Researcher: The target is protein NATD1 from Chrysomeloidea: MARFYTIRSNIINSAIIDCASKRIFKVRLDGSENYATVGYEQIDDNTYNLVHTNIPEELQGRGLGTILAQRIFEHLVNNNKKFKLTCEFLQNVYAKKFSDKYSAYVI

The starting nanobody, numbered sequentially along its chain, is: QVQLVESGGGLVQSGDSLRLSCTASGRTSDIEVMGWYRQAPGKRRELVADIGDEGGTNYADSVKGRFTISRDNTKDTVYLQMNSLKPEDTAVYYCNALDIFDLREYWGKGTQVTVSS

The two are predicted to dock like this:
């Protein structure tokens, strides 16, 4: 079954969709309504608070959340934004994997 | 850069076991996922198993209960224990690694596994 490989490839490669009306970043997993998402609050023009992460339950525990975190952090860094990590999952991933890379951008 | 080197392939009979190894070298500190894919002649490359750096595993349905993936992070090495091999398992087995820092994938050159009846 190739479904998981397709999902991993999609999280790595698909465009990040900023749905500002719902205050979420989303990345397509497979099919038209299957997304991984990160909810946010915009503190000011240059600063975001990342407040929750959602990956479908059947796909959890397989490293997809860490990939999503990297995608979203890099997106914000590339747009010269700073971010706060209220989401407990993202805080844990940041501390374990990314603190050296993004410390200048985390408040 | 990361280089992946597979070993342990060979010719065996149906019902035998084999153990594949793959060692990563180079800039390996950010490799999050390592795993095995296989490709039989005329078929698409398919996932066999992968494993994250904290031990979470994923298996193709066709190998569950027969194959076990494991990882030694101190050696940057992933293993695939293949028990109860069938002719249908005949393929080139490729090591894959995902670097979480830049999301680059790396592939080994592959090792042949041939299972005769």

Modeller: All structures and binding effects here are computed predictions, untested by experiment.

Researcher: The first round is p.Asp50Lys in CDR2, where the aspartate only grazes target Phe4 and Arg8. What happens?

Modeller: Predicted affinity decreases sharply, and no reliable binding pose emerges. A positive charge near target Arg8 may be repelled. The starting design remains the current lead.

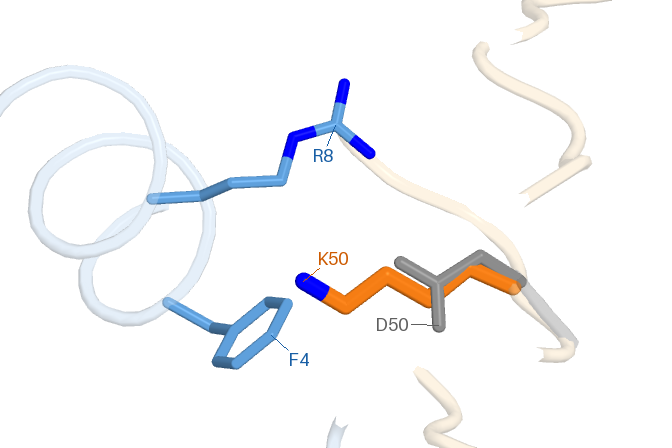
Close-up of p.Asp50Lys overlaid on the earlier pose, with the old side chain gray, the new one orange, and target Phe4 and Arg8 blue. The close-ups each come from a single predicted structure, whose polar contacts are dashed; the discussion ignores those that don't recur across predictions.

Researcher: In CDR3, Leu98 rests against target Ile12 and Ile67. What about p.Leu98Phe?

Modeller: It is predicted to bind far worse, and its placement becomes uncertain. Phenylalanine is still hydrophobic, but its rigid ring probably fits poorly against the two isoleucines.

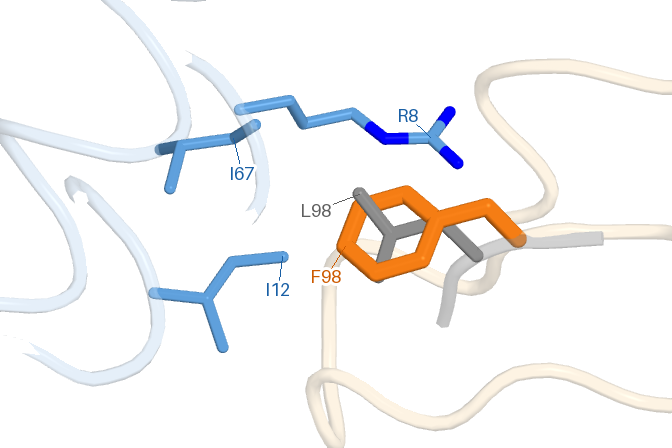
Substitution p.Leu98Phe with target Arg8, Ile12 and Ile67.

Researcher: And p.Leu98Gln, facing those same isoleucines?

Modeller: That is predicted to impair binding severely, leaving no convincing pose. Glutamine is nearer leucine's size, but burying its amide without hydrogen-bond partners is likely costly. Leucine stays.

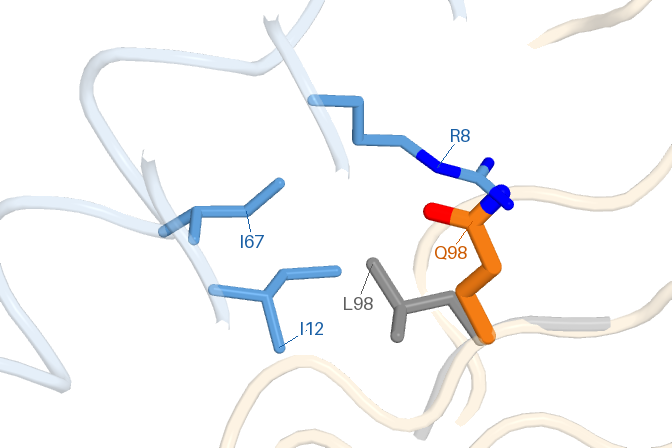
Substitution p.Leu98Gln overlaid on the earlier pose, with target Arg8, Ile12 and Ile67.

Researcher: Leu103, also in CDR3, touches target Ile12, Ile67, Gln70 and Arg71. How does p.Leu103Phe fare?

Modeller: Predicted affinity decreases greatly. The complex is too uncertain to read contacts from, though a site with so many neighbours may lack room for a ring.

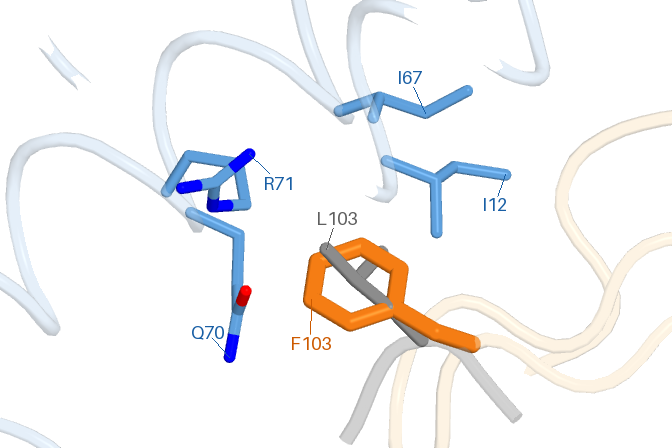
Substitution p.Leu103Phe among target Ile12, Ile67, Gln70 and Arg71.

Researcher: What if that site gets a smaller side chain, with p.Leu103Val?

Modeller: The variant is predicted to bind worse and cannot be placed reliably. Valine may be too short to fill the space, so the current lead keeps leucine.

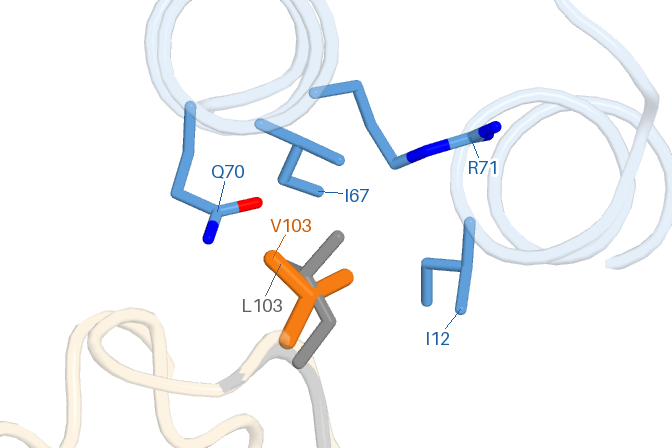
Substitution p.Leu103Val among target Ile12, Ile67, Gln70 and Arg71.

Researcher: The binder's Phe101 in CDR3 lies against target Lys101, and its backbone hydrogen-bonds to that lysine and target Gln70. What does p.Phe101Leu do?

Modeller: It is predicted to improve binding and joins the current lead. Leucine keeps those interactions and adds packing against target Phe98. The backbone bonds need no particular side chain, and leucine may simply settle against this surface more easily.

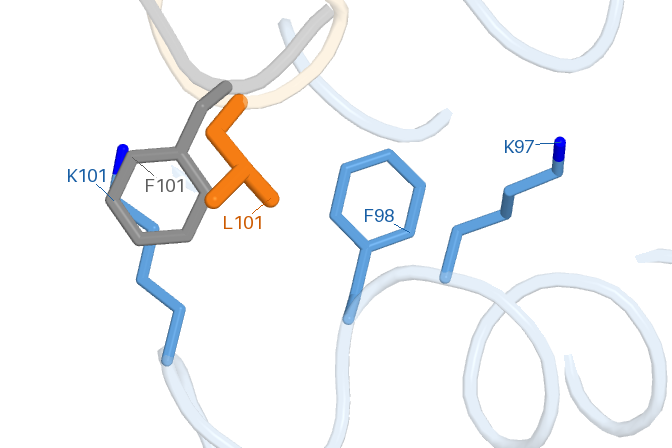
Substitution p.Phe101Leu beside target Lys97, Phe98 and Lys101.

Researcher: Next is p.Leu103Asp, replacing the leucine that contacts target Ile12, Ile67, Gln70 and Arg71.

Modeller: Predicted affinity decreases steeply, with no dependable pose. Any attraction to target Arg71 is probably outweighed by lost packing and a charge beside two isoleucines.

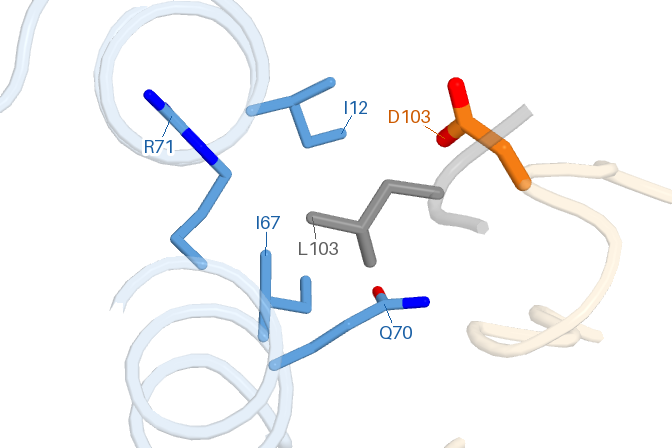
Substitution p.Leu103Asp with target Ile12, Ile67, Gln70 and Arg71.

Researcher: Ile100 in CDR3 sits against target Thr66, Ile67 and Phe98. How about its isomer, through p.Ile100Leu?

Modeller: It is predicted to bind much worse, so isoleucine stays. Leucine retains target Thr66 and Phe98 but trades Ile67 for Lys97, and binder Trp107 loses contact with target Tyr5. Where the side chain branches seems to matter, even at equal size.

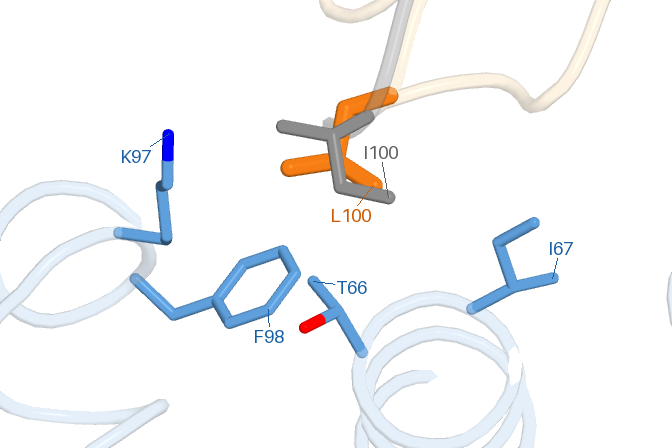
Substitution p.Ile100Leu with target Thr66, Ile67, Lys97 and Phe98.

Researcher: In CDR1, Glu32 forms a salt bridge with target Lys97. What follows from p.Glu32Tyr?

Modeller: Predicted affinity increases, and the substitution is carried forward. Tyrosine lies against target Gly63, Thr66, Ile67 and Lys97, hydrogen-bonding to Thr66 and the Gly63 backbone. A broad ring with a polar tip apparently more than repays the lost salt bridge.

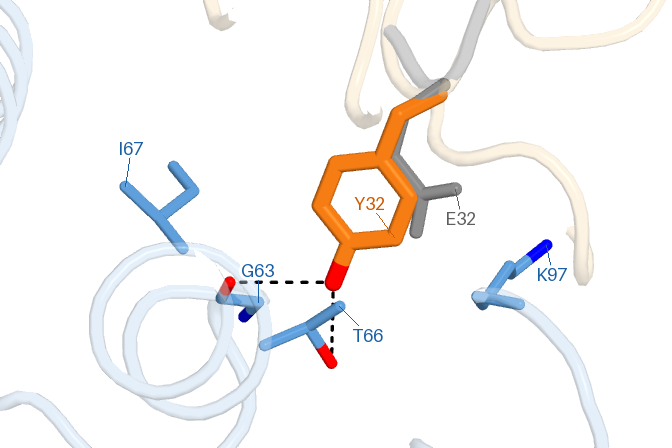
Substitution p.Glu32Tyr with target Gly63, Thr66, Ile67 and Lys97.

Researcher: Asn58 in CDR2 makes only glancing contact with target Phe4 and Arg62. What about p.Asn58Tyr?

Modeller: Predicted binding is essentially unchanged, and the current lead keeps asparagine. Tyrosine does pack against target Arg62, but an added contact need not bring a net gain.

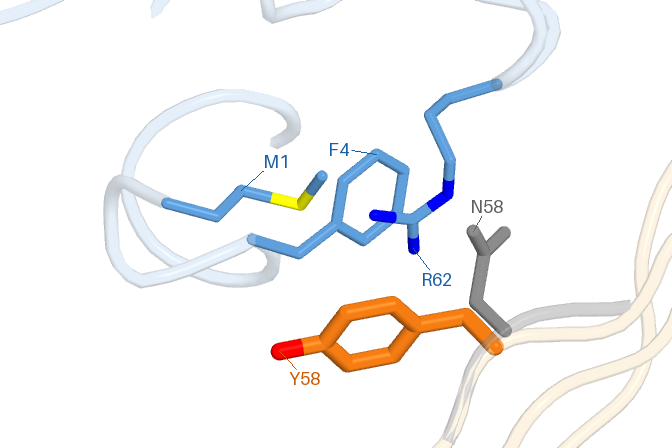
Substitution p.Asn58Tyr near target Met1, Phe4 and Arg62.

Researcher: Gly52, in the same loop, has no consistent contact with the target. How does p.Gly52Phe turn out?

Modeller: This variant is predicted to bind better and becomes the current lead. The ring meets target Arg62 and Gly63, probably filling space that glycine leaves empty. That seems to outweigh two losses: binder Tyr32's hydrogen bond to the target Gly63 backbone, and binder Glu54's salt bridge with target Lys96.

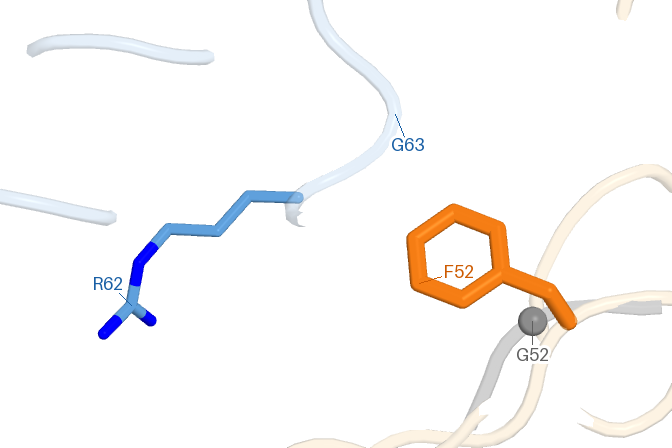
Substitution p.Gly52Phe beside target Arg62 and Gly63.

Researcher: Asn96 in CDR3 hydrogen-bonds to target Arg8. What is the effect of p.Asn96Arg?

Modeller: It is predicted to impair binding greatly and is dropped. No trustworthy pose remains, plausibly because a long, positive side chain crowds and repels the target's arginine.

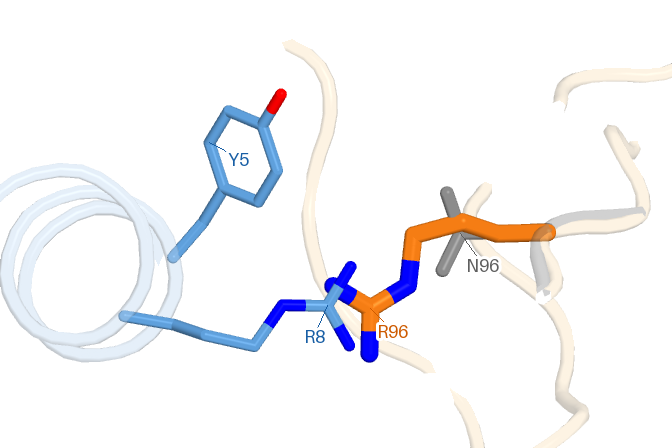
Substitution p.Asn96Arg overlaid on the earlier pose, with target Tyr5 and Arg8.

Researcher: Binder Tyr32 now touches target Gly63, Thr66 and Lys97, with a hydrogen bond to Thr66. What does p.Tyr32His give?

Modeller: A large decrease in predicted affinity, so tyrosine stays. Histidine hydrogen-bonds to the target Gly63 backbone and contacts Thr66 and Ile67, but loses the Thr66 hydrogen bond and the packing on Gly63 and Lys97. Both glutamate and tyrosine reach that lysine, and histidine may be unable to.

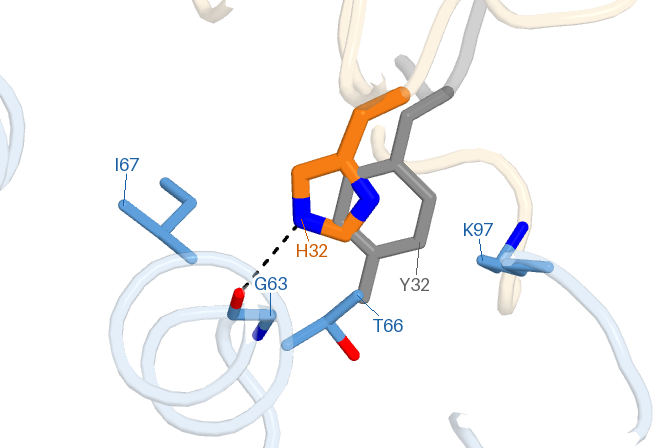
Substitution p.Tyr32His with target Gly63, Thr66, Ile67 and Lys97.

Researcher: What about p.Leu103Val on the current lead, where the leucine still meets target Ile12, Ile67, Gln70 and Arg71?

Modeller: Here it is predicted to bind far worse. Valine keeps only target Ile12 and Gln70, and binder Leu98 loses its contact with Ile12, which again suggests that leucine's reach supports this cluster. A new salt bridge between binder Asp102 and target Lys101 apparently cannot compensate.

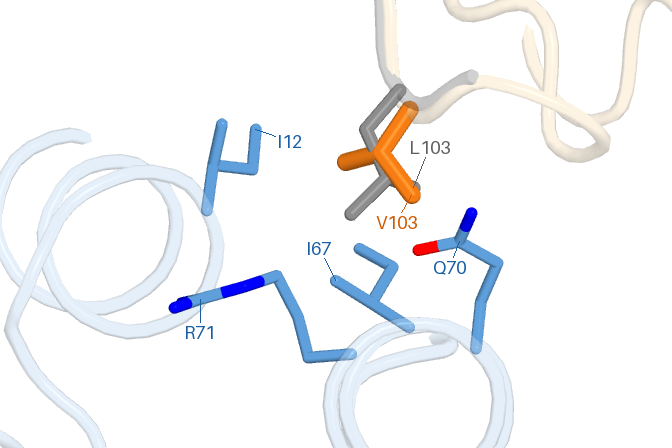
Substitution p.Leu103Val with target Ile12, Ile67, Gln70 and Arg71.

Researcher: Then p.Leu98Gly removes the side chain lying against target Ile12 and Ile67. What results?

Modeller: Predicted affinity decreases drastically, and the binding mode is unresolved. Glycine probably leaves a cavity and loosens the loop. Taken with phenylalanine and glutamine, it suggests that both size and nonpolar character matter here.

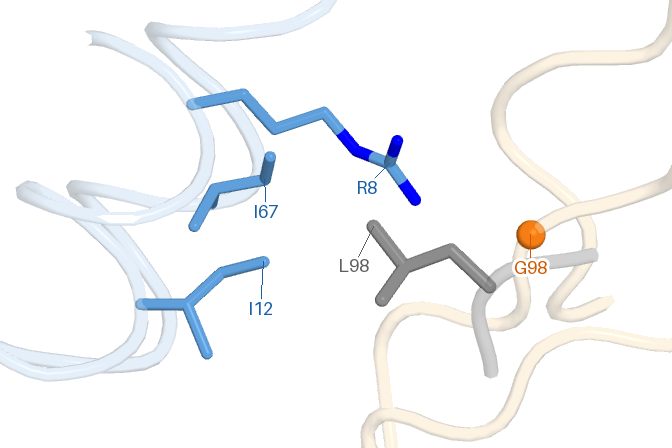
Substitution p.Leu98Gly with target Arg8, Ile12 and Ile67.

Researcher: Asp53 in CDR2 has a salt bridge to target Lys97. How does p.Asp53Asn compare?

Modeller: It is predicted to impair binding heavily and is not kept. Asparagine scarcely reaches the lysine, and binder Tyr32 loses its packing on target Gly63, although binder Tyr37 gains a hydrogen bond to target Arg8. With the shape so similar, the missing charge is the likely cause.

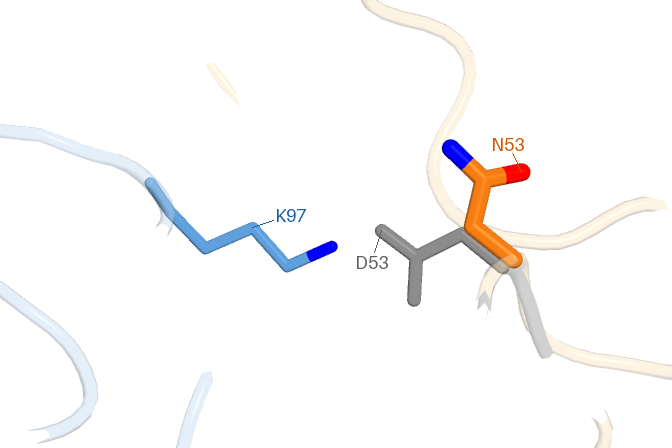
Substitution p.Asp53Asn beside target Lys97.

Researcher: Which design is best overall?

Modeller: The one carrying p.Glu32Tyr + p.Gly52Phe + p.Phe101Leu, which is predicted to bind far better than the start and has a confidently modelled interface.

Its sequence is: QVQLVESGGGLVQSGDSLRLSCTASGRTSDIYVMGWYRQAPGKRRELVADIFDEGGTNYADSVKGRFTISRDNTKDTVYLQMNSLKPEDTAVYYCNALDILDLREYWGKGTQVTVSS

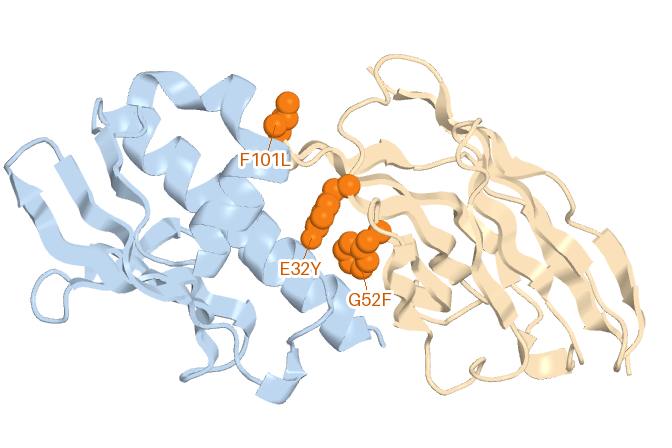
The whole final complex, with the target pale blue, the binder pale orange and the side chains that differ from the start as orange spheres.

Researcher: So what does this target want from a binder?

Modeller: The predictions favor a closely fitted aliphatic core in CDR3, with Leu98, Ile100 and Leu103 gathered around target Ile67 and the two leucines also covering Ile12. Binder Leu101 extends that core onto target Phe98 while keeping its backbone hydrogen bonds. Aromatic rings suit binder positions 32 and 52: tyrosine against target Thr66 and Lys97, and phenylalanine against target Arg62 and Gly63.

They also favor acidic or polar partners for two of the target's basic residues: binder Asp53 for Lys97, and binder Asn96 and Glu105 for Arg8. The framework adds contacts with target Met1, Ala2 and Tyr5, though no round probes those or binder Glu105.

The changes to avoid, on these predictions, are positive charges near target Arg8, neutralizing binder Asp53, histidine at binder position 32, and making the core side chains at 98, 100 and 103 bulkier, shorter, polar or differently branched.